Student: The target is a bacterial glutathione peroxidase, with this sequence: MSVYDYSYQSMEGKKVSLREYAGKVLVLVNTASKCGFTPQYEGLEKLYRKYRDQGLMVVGFPCNQFYQQEPGTNEEVQSFCKLRYGVTFPLSQKIEVRGENAHPLYRYLTSHTKFQGIGDKPEHQDFGKLLQKLYGKDVNDSSIKWNFTKFLIDRSGEIAGRFEPTTTPDEMEAAVKGCL

The starting design is a 63-residue minibinder: GNDPLFRGVKTRADAALVVRLPAKFFVLEDEGMVRRIMRSARENLSEPMTEIFKELLDEARRQ

In silico complex, binder last:
């Protein structure tokens, strides 16, 4: 069982199997347009452009579950990402990433990974307080905690890492390179 | 009233903490977002505490 057993609906309404990306390194990220972390689209696009010719693919999964920070239609989401952040990597239609109706890919990703924590940097203390308020005793379970959680998938389709929102795309670069 | 963001908010200091989190992780320039946050505050806080929260949120939005 690997990510290649899963598919997503593209913004154009086509079913895209992740097996189409076999042999590529993948970054899979749940996204939102109205989040404090939304500027990370810039770093994700930079990472994609830098390494796409070496086999990196990035796929964004818009999700409205974190305080309705992705309220627009799929068309509005795609237009926003392209016009505001110059995003050229593919986006899925909006999905759920946690709970009873989570997309099968995200059930797979979370069942095979652990929450990585957010580290001890002073600038991340307030995010830690937010997660503690939202999730309490469940803050360390494997569920997606917020927008811009990233998964790194190696060229064989195996999960190579999980990166919480506080890990920027620039901070992921060494791990991405390690999989190329 | 089941929004965990407002759980345990009893004082102005509690409300100030709760405002700081949306100010950092939400887009407060979005009027729809602000309306949703305020609706949740009204459903989860006493009327006096909701007014304190609104005052603090309005101040945060001006920064």
């Amino acid at each position: 069982m690997s990510v290649y057993d899963y598919s997503y609906q593209s913004m154009e309404g086509k079913k895209v199997s992740l097996r189409e990306y076999a042999g590529k390194v993948l970054v899979l990220v749940n996204t939102a347009s109205k989040c404090g972390f939304t500027p990370q689209y810039e770093g994700l696009e930079k990472l994609y452009r830098k390494y796409r010719d070496q086999g990196l693919m990035v796929v964004g999964f818009p999700c409205n579950q974190f305080y309705q920070q992705e309220p627009g239609t799929n068309e509005e989401v795609q237009s926003f990402c392209k016009l505001r952040y110059g995003v050229t990597f593919p986006l899925s239609q909006k999905i759920e990433v946690r709970g009873e109706n989570a997309h099968p890919l995200y059930r797979y990703l979370t069942s095979h990974t652990k929450f990585q924590g957010i580290g001890d940097k002073p600038e991340h203390q307030d995010f830690g307080k937010l997660l503690q308020k939202l999730y309490g005793k469940d803050v360390n379970d494997s569920s997606i905690k917020w927008n811009f959680t990233k998964f790194l998938i190696d060229r064989s389709g195996e999960i190579a890492g999980r990166f919480e929102p506080t890990t920027t795309p620039d901070e992921m670069e060494a791990a991405v390179k390690g999989c190329l | 009233g089941n929004d965990p963001l407002f759980r345990g908010v009893k004082t102005r200091a509690d409300a100030a903490l709760v405002v700081r989190l949306p100010a950092k992780f939400f887009v407060l320039e979005d009027e729809g977002m602000v309306r949703r946050i305020m609706r949740s505050a009204r459903e989860n806080l006493s009327e006096p505490m909701t007014e304190i929260f609104k005052e603090l949120l309005d101040e945060a939005r001006r920064q």

Where do they meet?

Tutor: The target offers a helical patch, including Phe37, Asp126, Phe127, Lys129, Leu130, Lys133 and Leu134, beside loops carrying Lys34, Gly36, Tyr67, Gln68, Gln69 and Trp146. The binder covers them with its opening loop, first helix, following loop and second helix. Every structure and binding effect here is computed, not measured. Each candidate is compared with the baseline, the best design so far.

Student: What do L21F and P48E do to the binder?

Tutor: The modelled interface improves greatly, and both edits enter the baseline. In the first helix, Phe21 lies against the target's Asp126, Lys129 and Leu130, as leucine did, perhaps covering them more fully. Position 48 makes no lasting contact either way, but the pairing leaves the credit uncertain.

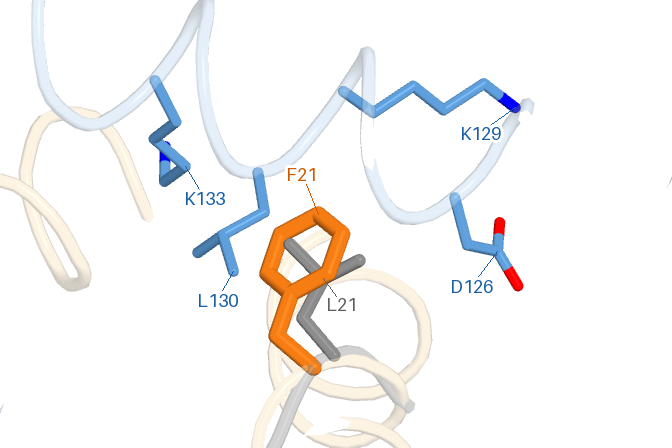
L21F near target Asp126, Lys129, Leu130 and Lys133, with the old side chain gray, the new one orange and target residues blue. In every panel, a dashed line is a polar contact in that particular model; some don't hold up in repeat predictions, and the text doesn't count them.

Student: What about K24N, F25V and V27M?

Tutor: That candidate is far less likely to bind, by the model. Asn24 loses lysine's salt bridge to target Asp126. Phe25 nestled against the target's Phe37, Asp126, Phe127 and Leu130, with backbone hydrogen bonds to Gly36 and Gln69; the smaller valine keeps none of this. Met27 leaves target Lys34 and Cys35 and only grazes Tyr67.

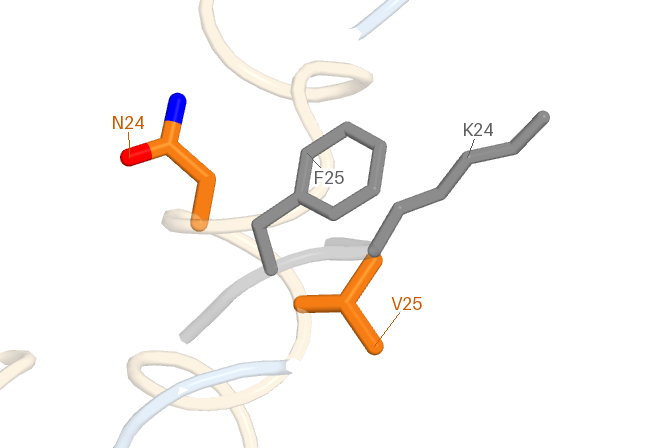
F25V and K24N, with the old binder overlaid on the new pose and no target residue near enough to draw.

Student: And L5Q, L17V and V18I?

Tutor: They are predicted to destabilize the complex severely, leaving no reliable pose. Binder Leu5 rested on target Tyr67 and Val18 on Lys133, while Leu17 had no steady partner. Polar glutamine may suit Tyr67's ring poorly, though that is an inference.

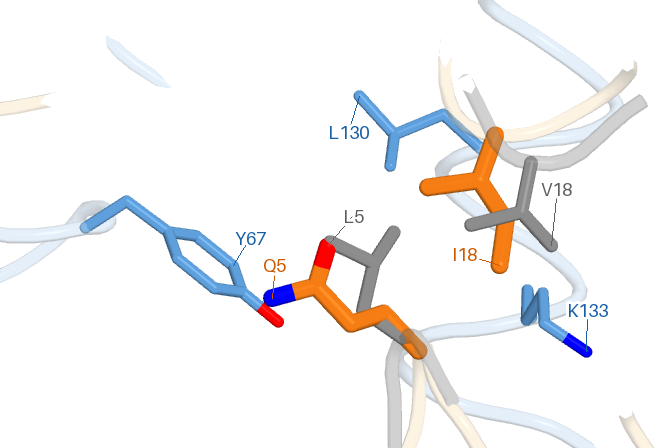
L5Q and V18I overlaid on the earlier pose, beside target Tyr67, Leu130 and Lys133.

Student: How do F21K, F25L and R36Q fare?

Tutor: The modelled interface deteriorates sharply, and the binder's placement becomes uncertain. Two rings that covered target Leu130 disappear, along with the second helix's Arg36, which hydrogen-bonded to the backbone of target Gln68.

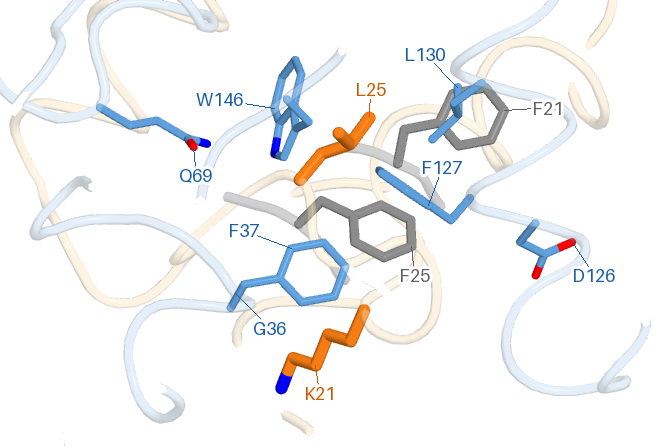
F25L and F21K with target residues including Phe37, Phe127, Leu130 and Trp146.

Student: Suppose we make R7I and R20E?

Tutor: Binding becomes much less likely, by the model. Ile7 retains the backbone hydrogen bond to target Lys133, but Glu20 gives up arginine's salt bridge to target Asp126, which would tend to repel an acid. Binder Arg36 also loses its bond to target Gln68.

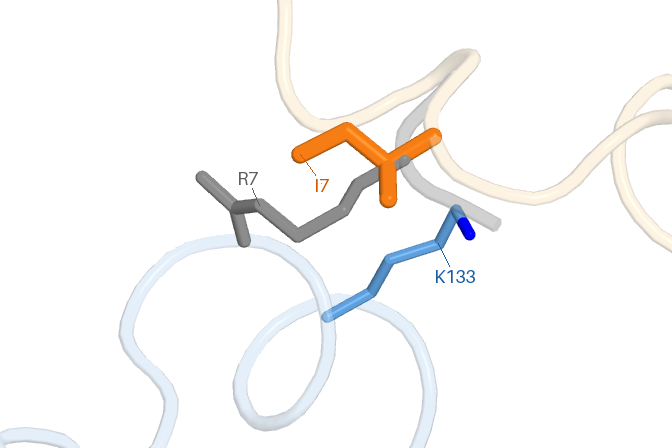
R7I beside target Lys133.

Student: What happens with F6V and D30V?

Tutor: A large destabilization is predicted, with no dependable pose. The binder's loop residue Asp30 formed a salt bridge with target Lys34, which valine cannot do. Phe6 only brushed target Lys133, though it might support the binder's own fold.

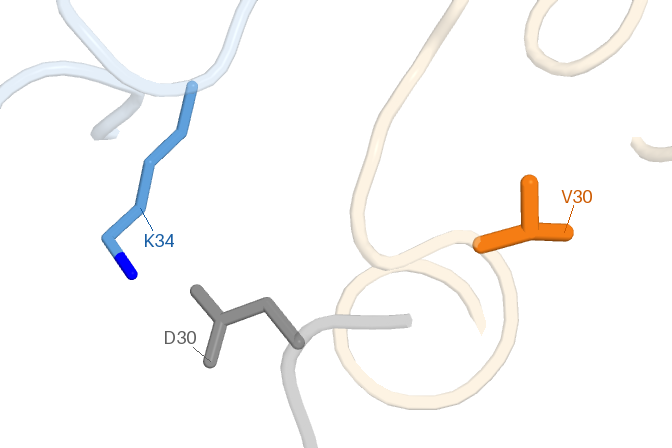
D30V overlaid on the earlier pose, beside target Lys34.

Student: And F21D with R36N?

Tutor: This pair is far less likely to bind, and the model cannot place it convincingly. Aspartate would replace a ring on target Leu130 with a negative charge near Asp126, while asparagine may be too short to reach target Gln68.

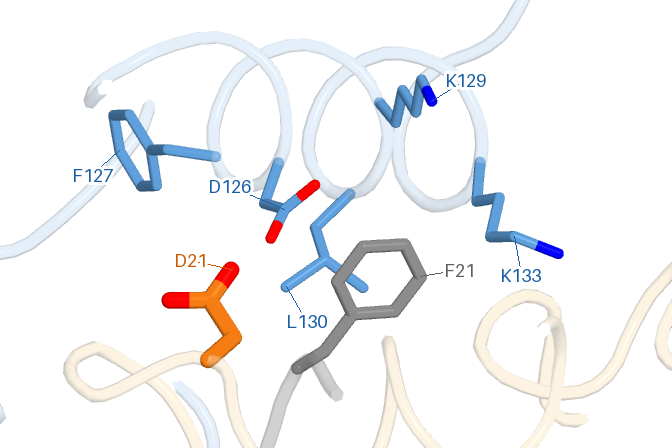
F21D with target Asp126, Phe127, Lys129, Leu130 and Lys133.

Student: What do K24R and F25M do?

Tutor: The modelled interface deteriorates greatly. Arg24 keeps the charge but loses the bridge to target Asp126. Met25 shifts to the target's Cys35, Gly36 and Trp146, abandoning Phe37, Phe127 and Leu130, and binder Phe26 comes off target Tyr67 and Trp146. Similar chemistry apparently does not guarantee a similar fit.

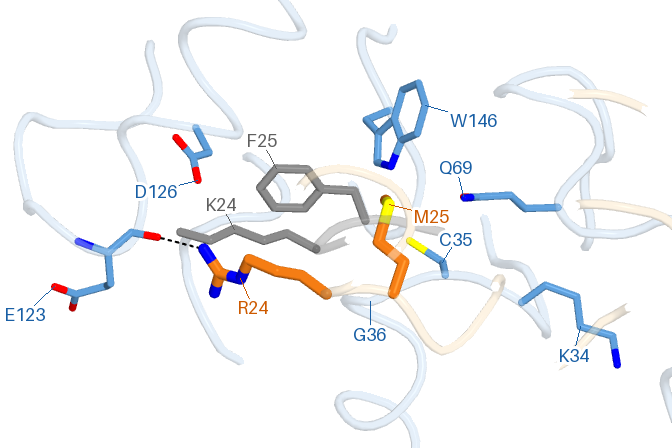
F25M and K24R with target residues including Cys35, Gly36, Asp126 and Trp146.

Student: How about F21H, F25L and R36Y?

Tutor: They are predicted to destabilize the complex substantially. His21 holds none of phenylalanine's contacts. Leu25 touches target Leu130 and Trp146 but misses Phe37 and Phe127. Tyr36 leans on target Tyr67 and Gln68 without arginine's hydrogen bond.

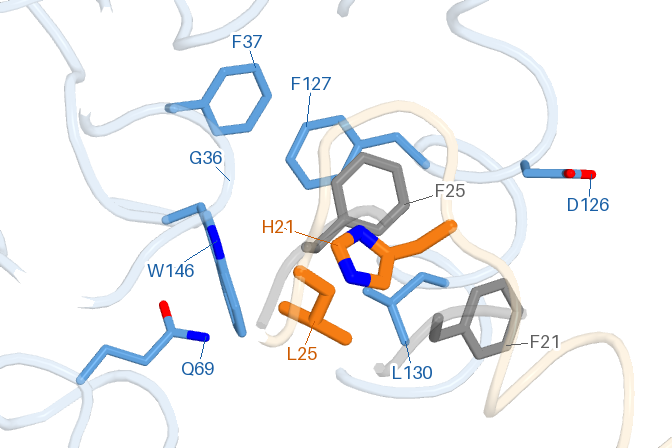
F25L and F21H with target residues including Phe37, Phe127, Leu130 and Trp146.

Student: What comes of P4W, R7D and L17E?

Tutor: By the model, this candidate is much less likely to bind. Trp4 adds target Tyr67 and Leu130 to proline's contact with Leu134, Asp7 keeps its backbone bond, and Glu17 gains a salt bridge to target Lys129. Although binder Arg36 loses its bond to target Gln68, the contacts hardly explain so large a drop.

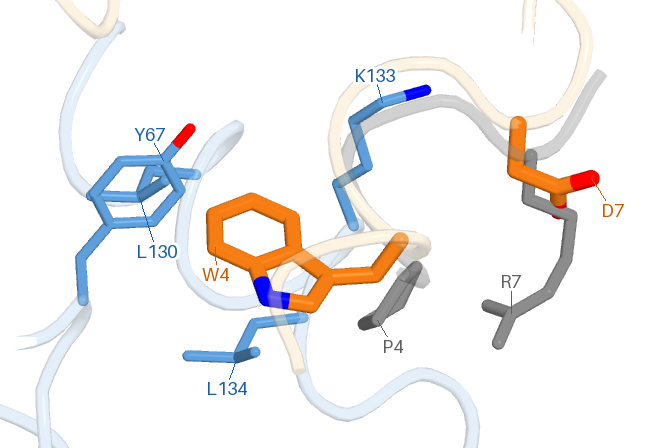
P4W and R7D with target Tyr67, Leu130, Lys133 and Leu134.

Student: And L17Y with F21Y?

Tutor: The modelled interface is about as good as before, so the baseline stays. Tyr17 gains a hydrogen bond to target Lys129. Tyr21 leaves target Asp126 but still covers Lys129 and Leu130, suggesting that this similar ring is tolerated.

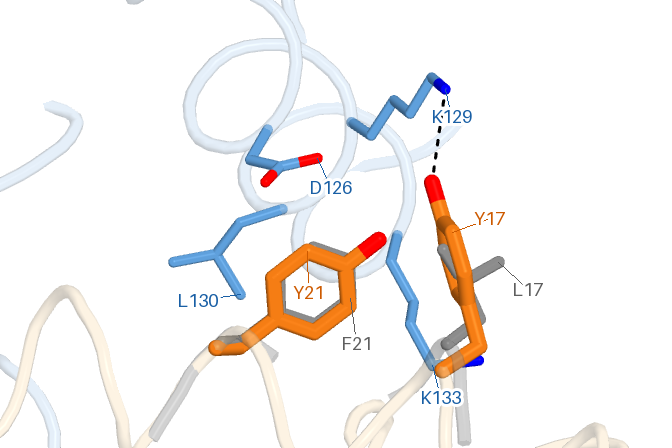
F21Y and L17Y with target Asp126, Lys129, Leu130 and Lys133.

Student: What about F21R and F25Y?

Tutor: The complex is predicted to be far less stable, with no trustworthy pose. Arginine would bring positive charge near target Lys129, and tyrosine a hydroxyl into the greasy patch around target Phe37 and Phe127. Either could be responsible.

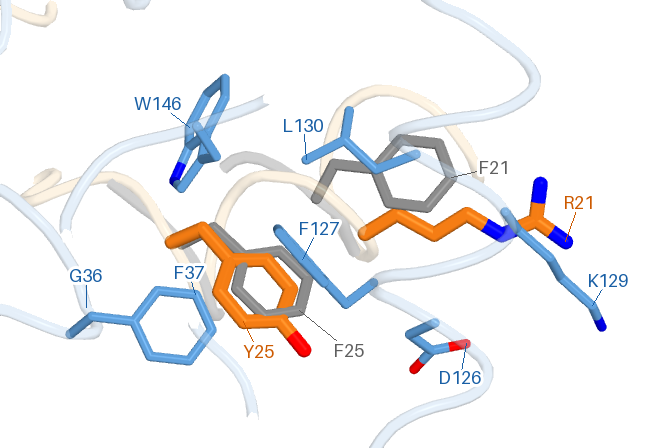
F25Y and F21R with target residues including Phe37, Phe127, Lys129 and Leu130.

Student: How do R7K and R20K compare?

Tutor: Binding is about equally likely, by the model, and neither edit is kept. Lys7 preserves the backbone bond to target Lys133, and Lys20 the salt bridge to Asp126, so either basic residue seems to serve.

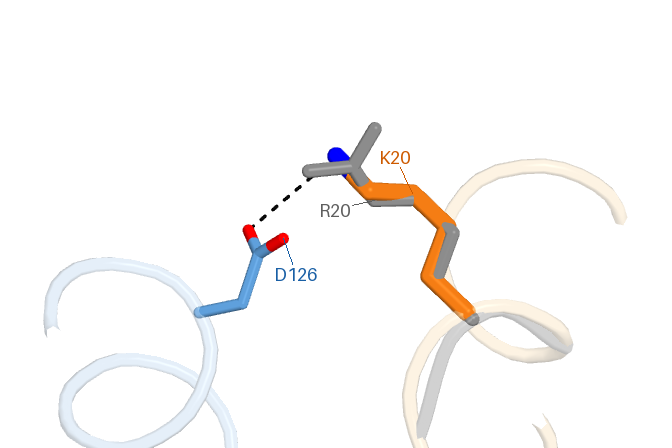
R20K beside target Asp126.

Student: And K24D with V27T?

Tutor: The modelled interface deteriorates badly. Asp24 faces target Asp126 with a like charge where lysine made a salt bridge, a plausible cause. Thr27 keeps target Lys34 but loses Cys35, and binder Arg36's bond to target Gln68 goes too.

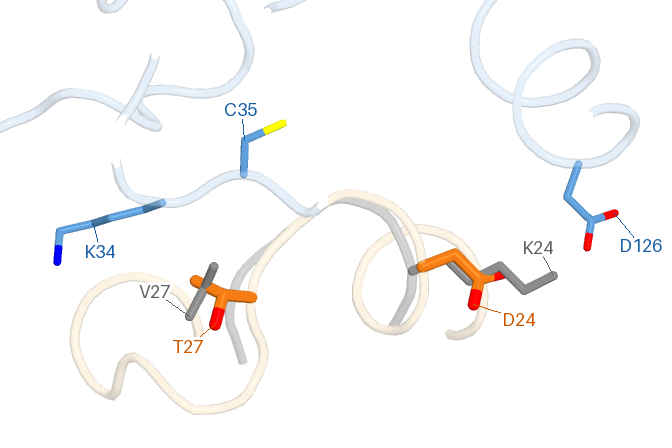
K24D and V27T with target Lys34, Cys35 and Asp126.

Student: What do D14E and R35E do?

Tutor: They are predicted to stabilize the complex, and both join the baseline. These positions, in the binder's first and second helices, have no steady target contact before or after, so contacts cannot explain the gain. Helix stability or overall charge might contribute.

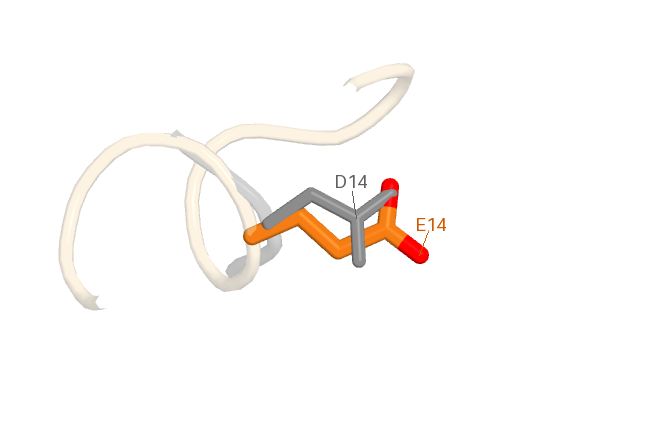
D14E, with no target residue near enough to draw.

Student: What about L5K and R7F?

Tutor: That candidate is far less likely to bind, by the model, and has no credible pose. Position 7 bonded to target Lys133 through its backbone, which phenylalanine could do in principle. Replacing the leucine on target Tyr67 with a charged residue may be costly.

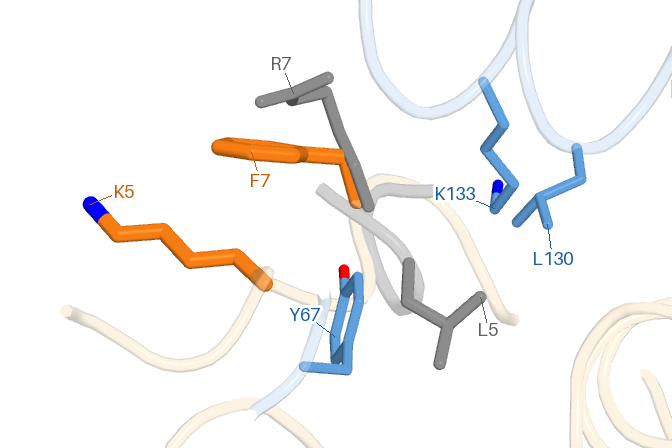
R7F and L5K overlaid on the earlier pose, beside target Tyr67, Leu130 and Lys133.

Student: And K10E, L17E and V27D?

Tutor: The modelled interface improves, and all three are carried forward. Asp27 trades valine's contact with target Cys35 for a backbone-to-backbone hydrogen bond with Lys34, whose positive charge may also favor an acid. Binder Phe25 now reaches target Trp146. Glu17 only skims target Lys129 and Glu10 has no steady partner, but no edit's share is isolated.

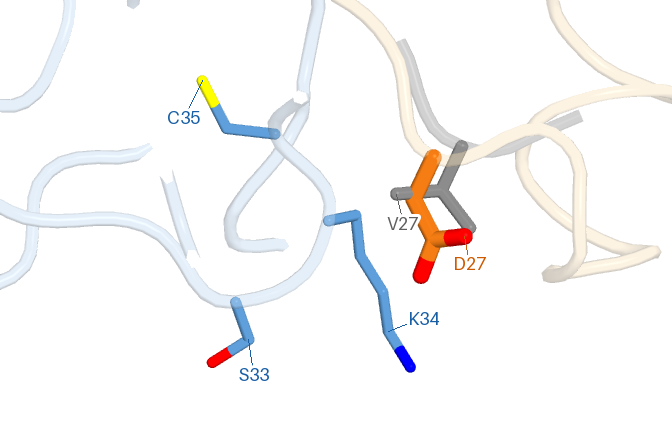
V27D with target Ser33, Lys34 and Cys35.

Student: What happens with F21L and D27V?

Tutor: These reversions are predicted to destabilize the complex greatly. Leu21 keeps target Asp126 and Leu130 but loses Lys129. Val27 regains target Cys35 at the cost of the backbone bond to Lys34, and binder Phe25 leaves target Trp146. This supports keeping Phe21 and Asp27, without separating their effects.

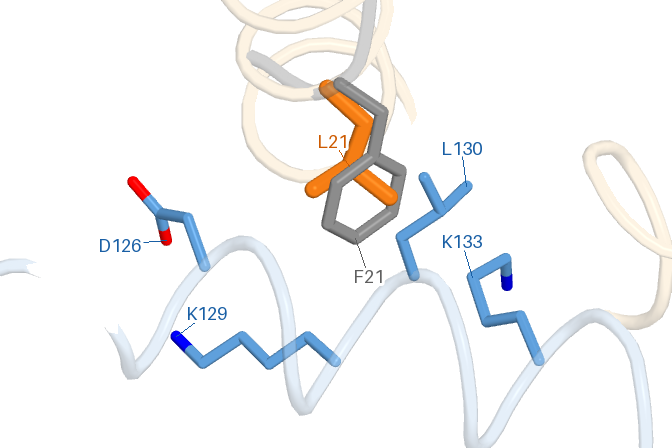
F21L with target Asp126, Lys129, Leu130 and Lys133.

Student: Which design is best overall?

Tutor: The baseline carrying K10E, D14E, L17E, L21F, V27D, R35E and P48E. It has a confidently modelled interface and is predicted to be far more likely to bind than the start. Its sequence is: GNDPLFRGVETRAEAAEVVRFPAKFFDLEDEGMVERIMRSARENLSEEMTEIFKELLDEARRQ

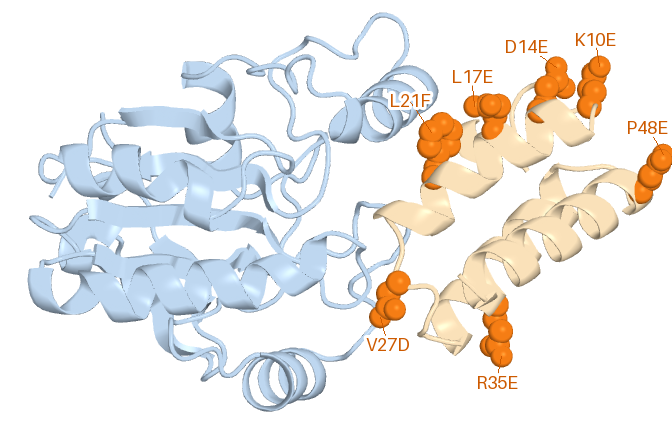
The final complex, with the target pale blue, the binder pale orange and side chains that differ from the start as orange spheres.

Student: So what does this target want from a binder?

Tutor: The predictions favor aromatic rings over its hydrophobic patch: Phe25 against the target's Phe37, Phe127, Leu130 and Trp146, and Phe21, or perhaps tyrosine, across Lys129 and Leu130. Binder Leu5 and Phe26 cover target Tyr67. Around these, they favor complementary charges: arginine or lysine at 20 and lysine at 24 for target Asp126, and aspartates at 27 and 30 beside target Lys34. Binder Arg36 supplies a hydrogen bond to the backbone of target Gln68.

They disfavor replacing Phe25, small or charged residues at 21, polar residues at 5 and acids facing target Asp126. Because edits always come in groups, these preferences are inferences from the pattern across candidates.